Biochemist: The surface this binder covers is a mostly helical patch on an ArsR family transcriptional regulator from Verrucomicrobiota.

The target reads: MPPRSKSFPRLADPSSLVAIYKCLCDLNRLRILHLLREGPLCVCHLQETLGIGPTRTSQQLAFLRKHGMVEVRVCGQWRVYALPEKPGAALSANLACLQDCVTSYPQFAADRAKLAKVRKSICGPEL

The starting design, a 65-residue minibinder, reads: PSERELLKMFLPFQKRYLKKMERERAAIRAAGGKVSEAEAAEFEARYQEFKLFVELSKEMIKKMQ

Here is the predicted structure of the unmutated complex.
Amino acid sequence: MPPRSKSFPRLADPSSLVAIYKCLCDLNRLRILHLLREGPLCVCHLQETLGIGPTRTSQQLAFLRKHGMVEVRVCGQWRVYALPEKPGAALSANLACLQDCVTSYPQFAADRAKLAKVRKSICGPEL
Amino acid sequence: PSERELLKMFLPFQKRYLKKMERERAAIRAAGGKVSEAEAAEFEARYQEFKLFVELSKEMIKKMQ
């Protein structure tokens, strides 16, 4: 019978907490995380909704992906981003906090409204 | 908004969520075996991770002052 893992809780690596902190301390990264809370989005829909240009959008997505805050898959010619299926504790808690923050800050509501318009006007994969 | 402003925006919500976790932590201890040792250990690890994250957030705000 193989040895089991030790029974002690696994404590988070401090460098991973710093990475999560860095991801949350930029408005455009928070906007991406907020938009992805409703489900996966292709990069074209994210770009148009954010309005910050394709280079900046790609850089922000790469930073989030590097630190495990989003996942990407290819669906035909589309790059589709989503939140991780099994997010760590700090990410899970902060996404819940972000949900509560949405009612306090109009930028997030405006992004949600713009996404609805963008989905009607720009073709993407059915998700 | 600046990095400091974003941290200050989040901190009250993070503190509220941590207090919610503290109440759940107490309820798990009070459940007396209705929650497995593995489930309790998993919750404790999640709690400690988020508690540490909230402490990091506080320290970063303090250093930016």
């Amino acid at each position: 019978m193989p040895p089991r893992s030790k029974s002690f809780p696994r404590l988070a690596d401090p460098s991973s907490l710093v990475a999560i902190y860095k991801c949350l301390c930029d408005l455009n990264r928070l906007r991406i995380l907020h938009l992805l809370r409703e489900g996966p989005l292709c990069v074209c829909h994210l770009q148009e909704t954010l309005g910050i240009g394709p280079t900046r959008t790609s850089q922000q997505l790469a930073f989030l992906r590097k630190h495990g805050m989003v996942e990407v898959r290819v669906c035909g010619q589309w790059r589709v981003y989503a939140l991780p299926e099994k997010p760590g504790a700090a990410l899970s808690a902060n996404l819940a906090c972000l949900q509560d923050c949405v009612t306090s800050y109009p930028q997030f509501a405006a992004d949600r409204a713009k996404l609805a318009k963008v989905r009607k006007s720009i073709c993407g994969p059915e998700l | 908004p600046s990095e400091r402003e974003l941290l200050k925006m989040f901190l009250p919500f993070q503190k509220r969520y941590l207090k919610k976790m503290e109440r759940e932590r107490a309820a798990i201890r009070a459940a007396g075996g209705k929650v497995s040792e593995a489930e309790a250990a998993e919750f404790e690890a999640r709690y400690q991770e988020f508690k540490l994250f909230v402490e990091l957030s506080k320290e970063m705000i303090k250093k930016m002052q």

How do they meet?

Structural biologist: The binder's first helix lies across the target's C25, L30, C97 and C101, and its second covers the target's L17, Y21 and A90. Every structure and outcome here is a computed prediction, untested by experiment. Each round mutates the template, meaning the best design so far.

Biochemist: Round one is E3->D/F50->L, where E3 touches the target's C25 and F50 its A93. Might this variant be expected to bind more poorly?

Structural biologist: Yes, far poorer binding is expected, and the template stays. The binder cannot be placed reliably, so neither mutation can be singled out.

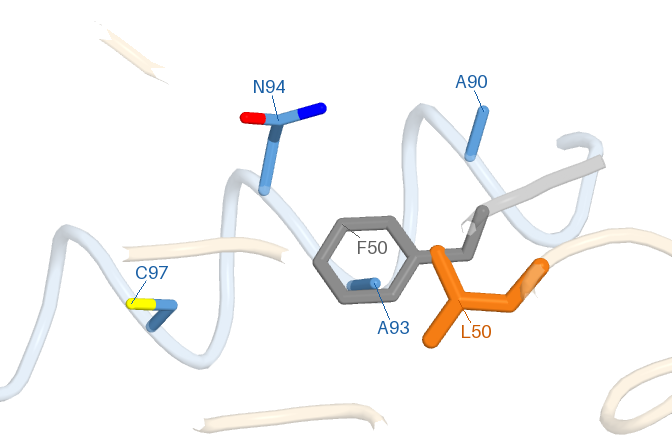
F50->L near target A90, A93, N94 and C97, with the old side chain gray, the new one orange and target residues blue. Here and below, any dashes link polar atoms that lie close in one sampled model; the text counts only contacts that most of the models share.

Biochemist: Next is F10->L/F13->Y. F10 rests against target L30, C97, L98 and C101, and F13 against target C97, D100 and C101. Is this a stronger binder than the template?

Structural biologist: Yes, it is predicted to be stronger, and becomes the template. L10 meets target L24, while Y13 keeps the old ring's contacts and hydrogen-bonds to target S104. The added hydroxyl plausibly helps, though the two mutations are not separated.

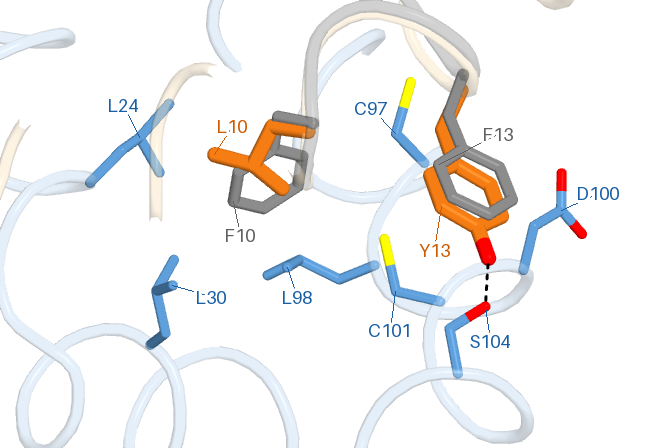
F10->L/F13->Y among target L24, L30, C97, D100, C101 and S104.

Biochemist: In K8->L/K20->R/E42->D/L56->Y, only L56 starts with a steady contact, to target L17. Does this set make the binder weaker?

Structural biologist: No, stronger in the prediction, and all four carry forward. R20 forms a salt bridge with target D100, and Y56 lies against target V18 and Y21, while L8 and D42 have no lasting contact. The charge pair or the broader ring could be responsible.

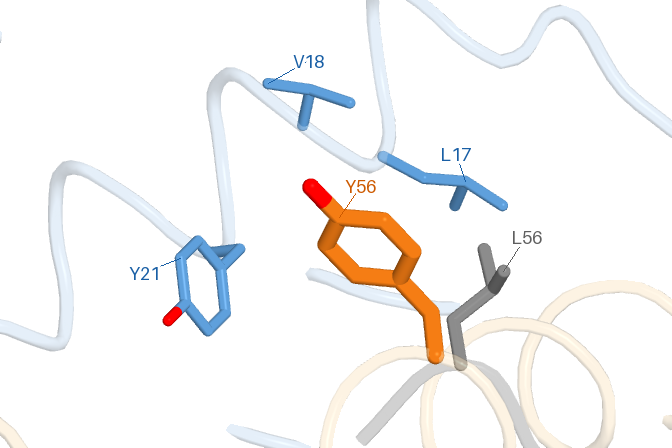
L56->Y beside target L17, V18 and Y21.

Biochemist: The binder's F53 nestles among target L17, I20, Y21, L24, A90 and N94. Does F53->H reduce affinity?

Structural biologist: Yes, it reduces the computed affinity and is dropped. H53 touches target I20 and A90 and hydrogen-bonds to N94, but loses L17, Y21 and L24, and some contacts elsewhere go too. A polar bond apparently cannot repay the lost hydrophobic packing.

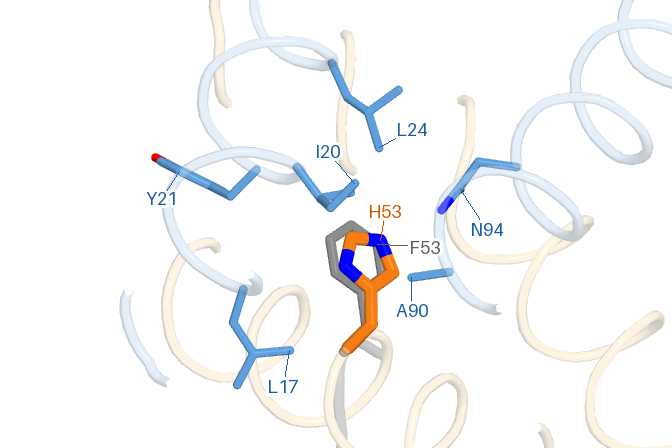
F53->H amid target L17, I20, Y21, L24, A90 and N94.

Biochemist: Further along the second helix, M60 leans on target Y21. Might M60->Y be expected to bind more poorly?

Structural biologist: Yes, poorer binding is expected, so methionine stays. Y60 still touches target Y21, which leaves the decline unexplained.

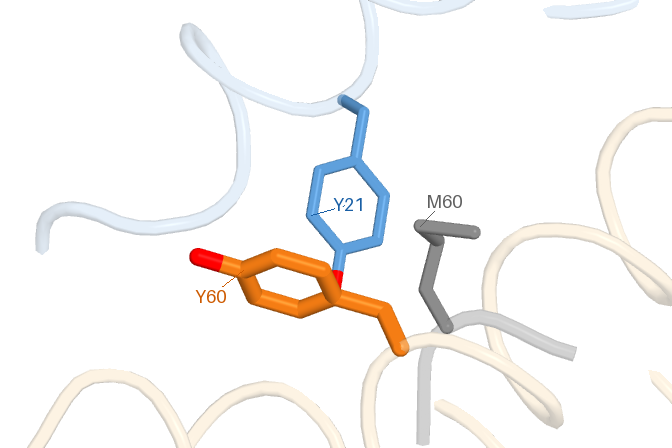
M60->Y next to target Y21.

Biochemist: S57, on the same helix, has no steady partner on the target. Is the S57->V variant a stronger binder?

Structural biologist: Yes, it is modelled as stronger and becomes the template. V57 only grazes target Y21, while the binder's Y17 loses target C97 and its E49 loses target A12. Valine may suit these nonpolar surroundings better, but the contacts hardly explain the gain.

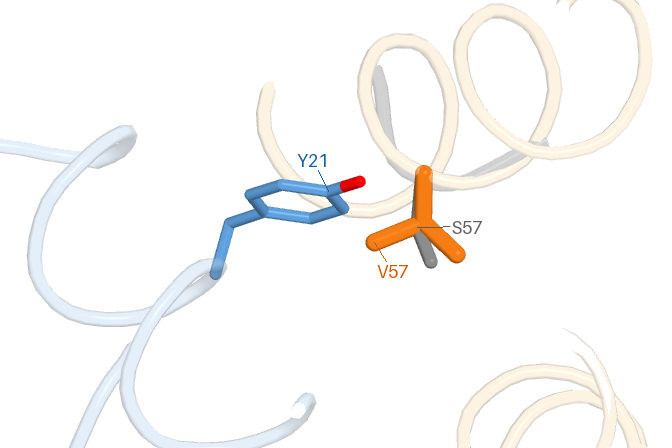
S57->V beside target Y21.

Biochemist: Then comes L6->F/Y13->D/F53->H/Y56->L. L6 touches target C25, D26, L27 and L30, Y13 bonds to target S104, F53 fills its hydrophobic pocket, and Y56 meets target V18 and Y21. Does this make a weaker binder?

Structural biologist: Yes, far weaker by prediction, and it is discarded. No dependable bound arrangement emerges. F53->H is already unfavorable alone, and D13 might also repel target D100.

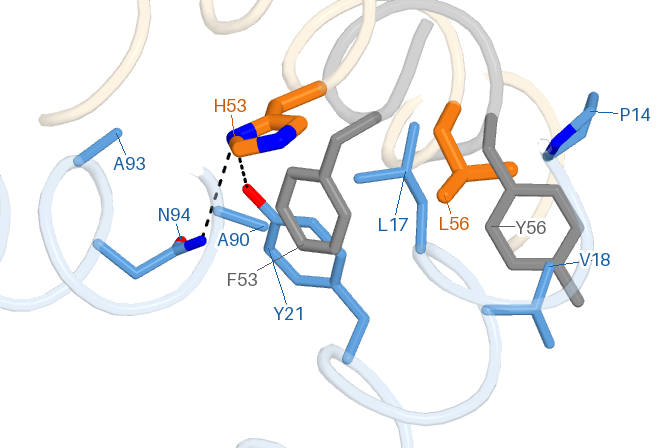
F53->H/Y56->L with target L17, V18, Y21, A90 and N94.

Biochemist: Y13->P/R16->K/F53->Y/Y56->V replaces those same three aromatic residues, plus R16, which forms a salt bridge with target D100. Does it reduce affinity?

Structural biologist: Yes, predicted affinity falls, so the template holds. P13 loses target C101 and S104, K16 loses the salt bridge, Y53 loses target L24, and V56 merely brushes target V18. Proline may also distort the helix, but the blame cannot be divided.

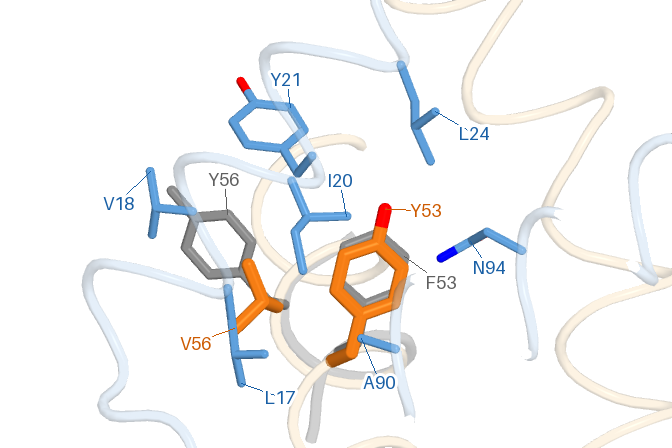
F53->Y/Y56->V with target L17, V18, I20, Y21, L24 and N94.

Biochemist: F53->L/M60->H changes the ring in the pocket and the methionine against target Y21. Should we expect poorer binding?

Structural biologist: Yes, poorer binding is expected, and neither is kept. H60 still meets target Y21, but L53 reaches only target L17 and I20. Leucine probably underfills the pocket, although histidine may contribute to the loss.

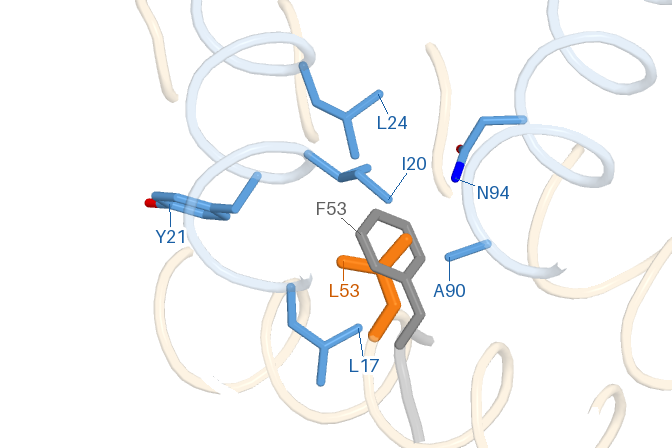
F53->L among target L17, I20, Y21, L24, A90 and N94.

Biochemist: On the first helix, L7 sits against target Y21 and C25. Is L7->M stronger than the template?

Structural biologist: No, it is predicted to be about equivalent, so leucine stays. M7 keeps those partners and adds target L24, and a few contacts appear elsewhere. Either nonpolar side chain seems adequate, and extra contacts need not bring a gain.

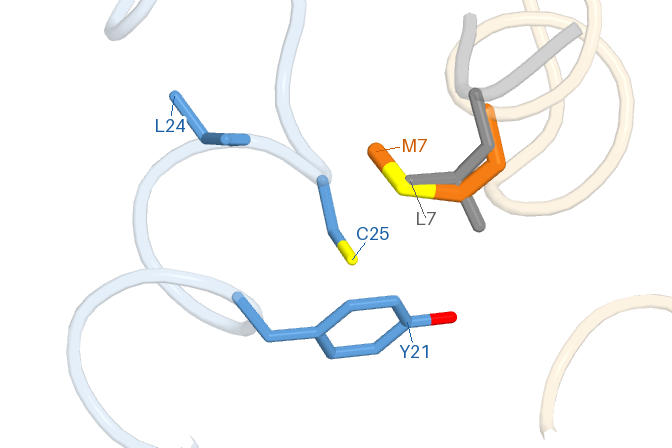
L7->M beside target Y21, L24 and C25.

Biochemist: The binder's Y13 lies along target C97, D100 and C101 and bonds to S104. Does Y13->I make the binder weaker?

Structural biologist: Yes, weaker as modelled, so tyrosine remains. I13 keeps the other neighbors but misses target S104, suggesting that reach and a polar tip matter here.

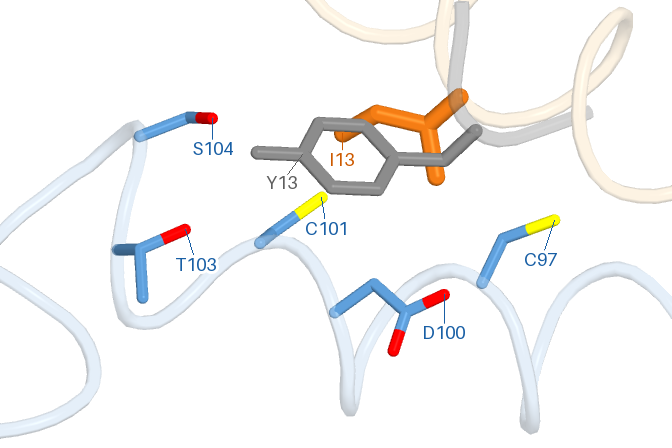
Y13->I near target C97, D100, C101 and S104.

Biochemist: Now L6->P/F53->D/M60->A/K63->Q. L6 lies by target C25, D26, L27 and L30, F53 occupies the pocket, M60 meets target Y21, and K63 has no steady contact. Does this reduce affinity?

Structural biologist: Yes, computed affinity drops sharply, and the set is rejected. P6 loses target L30, D53 retains only target L17, and neither A60 nor Q63 holds a contact. A charge in the hydrophobic pocket is a likely cost, though it is not isolated here.

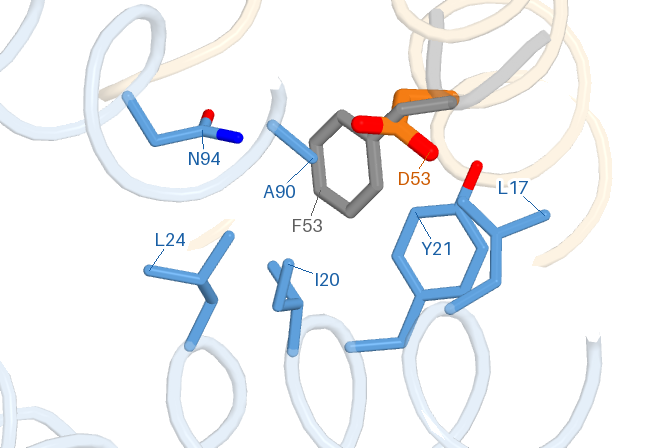
F53->D amid target L17, I20, Y21, L24, A90 and N94.

Biochemist: Take Y13->P/Q14->R/Y56->F/M60->Q. Y13 bonds to target S104, Q14 bonds to target N94 and touches C97, and Y56 and M60 share target Y21. Might this bind more poorly?

Structural biologist: Yes, poorer binding is expected, and the template is unchanged. P13 keeps only target C101. R14 bonds to target N94 and the L24 backbone, F56 meets target L17 and Y21, and Q60 stays on that tyrosine. The binder's E3, L6 and L10 lose contacts, perhaps because proline disturbs their helix.

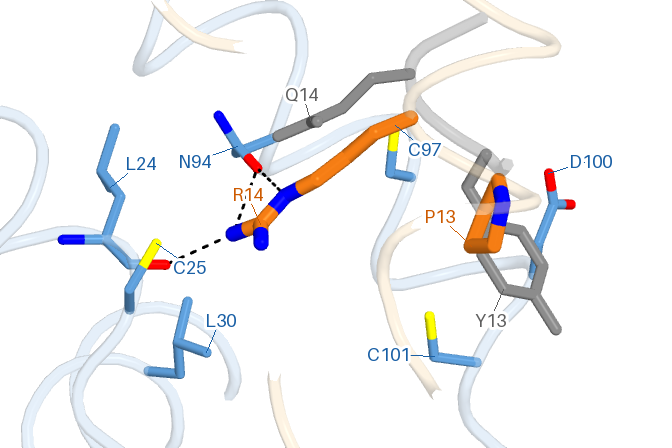
Y13->P/Q14->R with target L24, N94, C97, D100 and C101.

Biochemist: F53->I changes only the pocket residue, whose ring spans from target L17 to N94. Is that variant a stronger binder?

Structural biologist: No, it is predicted to be far weaker, so phenylalanine stays. I53 touches target L17, I20 and A90 but loses Y21, L24 and N94. Hydrophobicity alone seems insufficient without the long, flat ring.

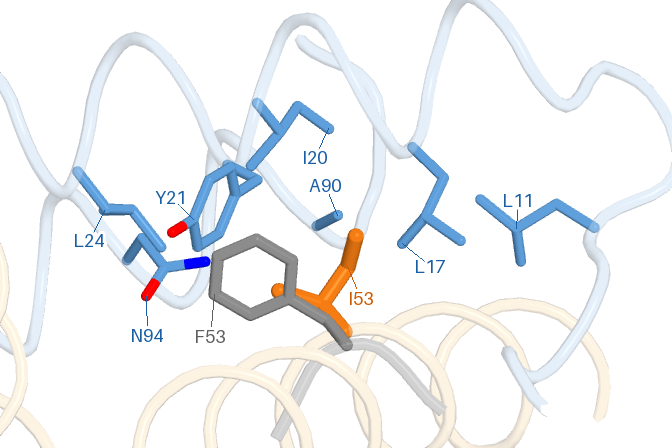
F53->I among target L17, I20, Y21, L24, A90 and N94.

Biochemist: Does L6->I, at the leucine against target C25, D26, L27 and L30, make the binder weaker?

Structural biologist: No, predicted binding is essentially unchanged, and the template keeps leucine. I6 gives up target L30 and holds the rest, so that contact appears dispensable.

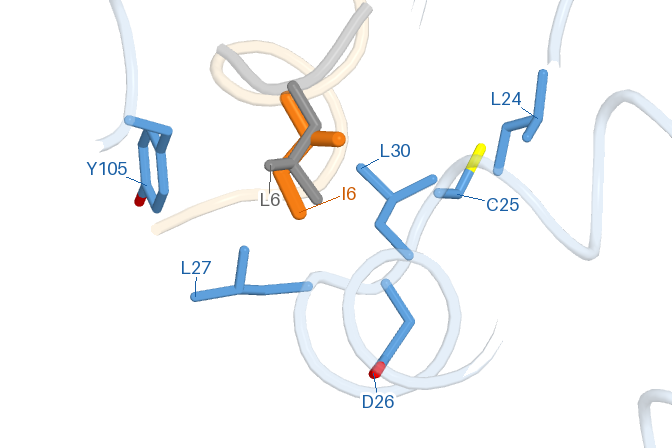
L6->I near target C25, D26, L27 and L30.

Biochemist: Y13->R/M60->E replaces the tyrosine bonded to target S104 and the methionine on target Y21. Does it reduce affinity?

Structural biologist: No, it leaves computed affinity about as it is, and the template stands. R13 lies along target C97, D100 and C101, bonding to S104 and the D100 backbone, while E60 still touches target Y21. Arginine may supply tyrosine's reach and polar tip, though the two mutations could offset each other.

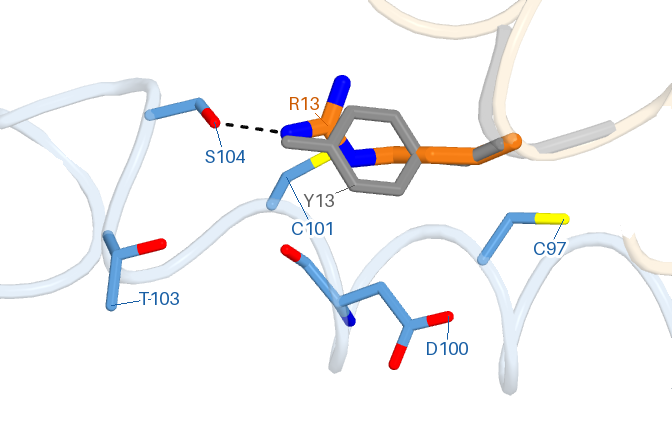
Y13->R beside target C97, D100, C101 and S104.

Biochemist: In E3->D/L6->M, both old residues touch target C25, and L6 also reaches target D26, L27 and L30. Might this be expected to bind more poorly?

Structural biologist: Yes, poorer binding is expected, and neither is kept. D3 and M6 retain those partners, while the binder's P1 loses target L27 and its M64 gains target Y21. The contacts offer no clear cause.

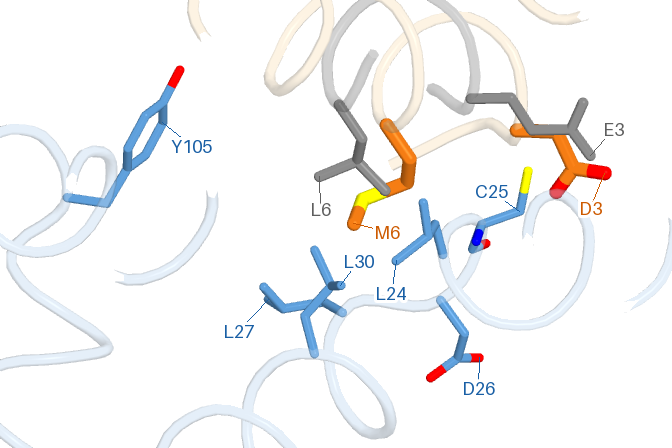
E3->D/L6->M with target C25, D26, L27, L30 and Y105.

Biochemist: Which design comes out best overall?

Structural biologist: The template from round six, carrying K8->L/F10->L/F13->Y/K20->R/E42->D/L56->Y/S57->V. It is predicted to bind far better than the start, with a confidently modelled interface.

Its sequence is: PSERELLLMLLPYQKRYLKRMERERAAIRAAGGKVSEAEAADFEARYQEFKLFVEYVKEMIKKMQ

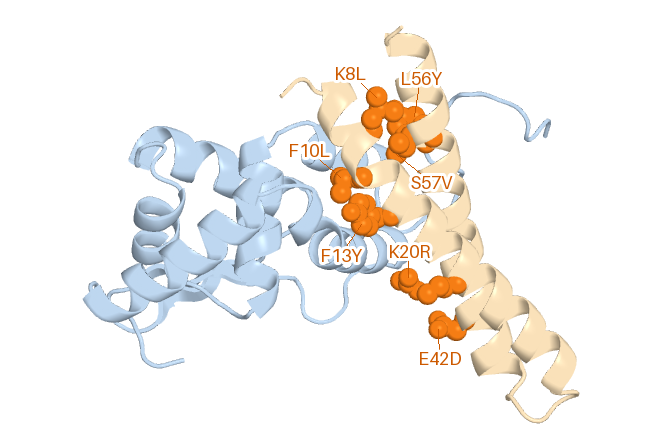
The final complex, with the target pale blue, the binder pale orange and side chains that differ from the start as orange spheres.

Biochemist: So what does this target want from a binder?

Structural biologist: Most clearly, the predictions favor phenylalanine at binder position 53, in the pocket lined by target L17, I20, Y21, L24, A90 and N94. At position 13 they favor a long side chain that hydrogen-bonds to target S104, meaning tyrosine or possibly arginine. The best design also pairs R16 and R20 with target D100 and Q14 with target N94, although none of these is tested alone.

Around target Y21, the favored binder residues are Y56, V57 and M60. Near target C25, nonpolar side chains suit binder positions 6 and 7, where isoleucine and methionine, respectively, do about as well as leucine.

The predictions argue against histidine or isoleucine at 53, isoleucine at 13 and tyrosine at 60. Other replacements at 53, aspartate at 3 and prolines within the first helix also look best avoided, though they appear only alongside other mutations.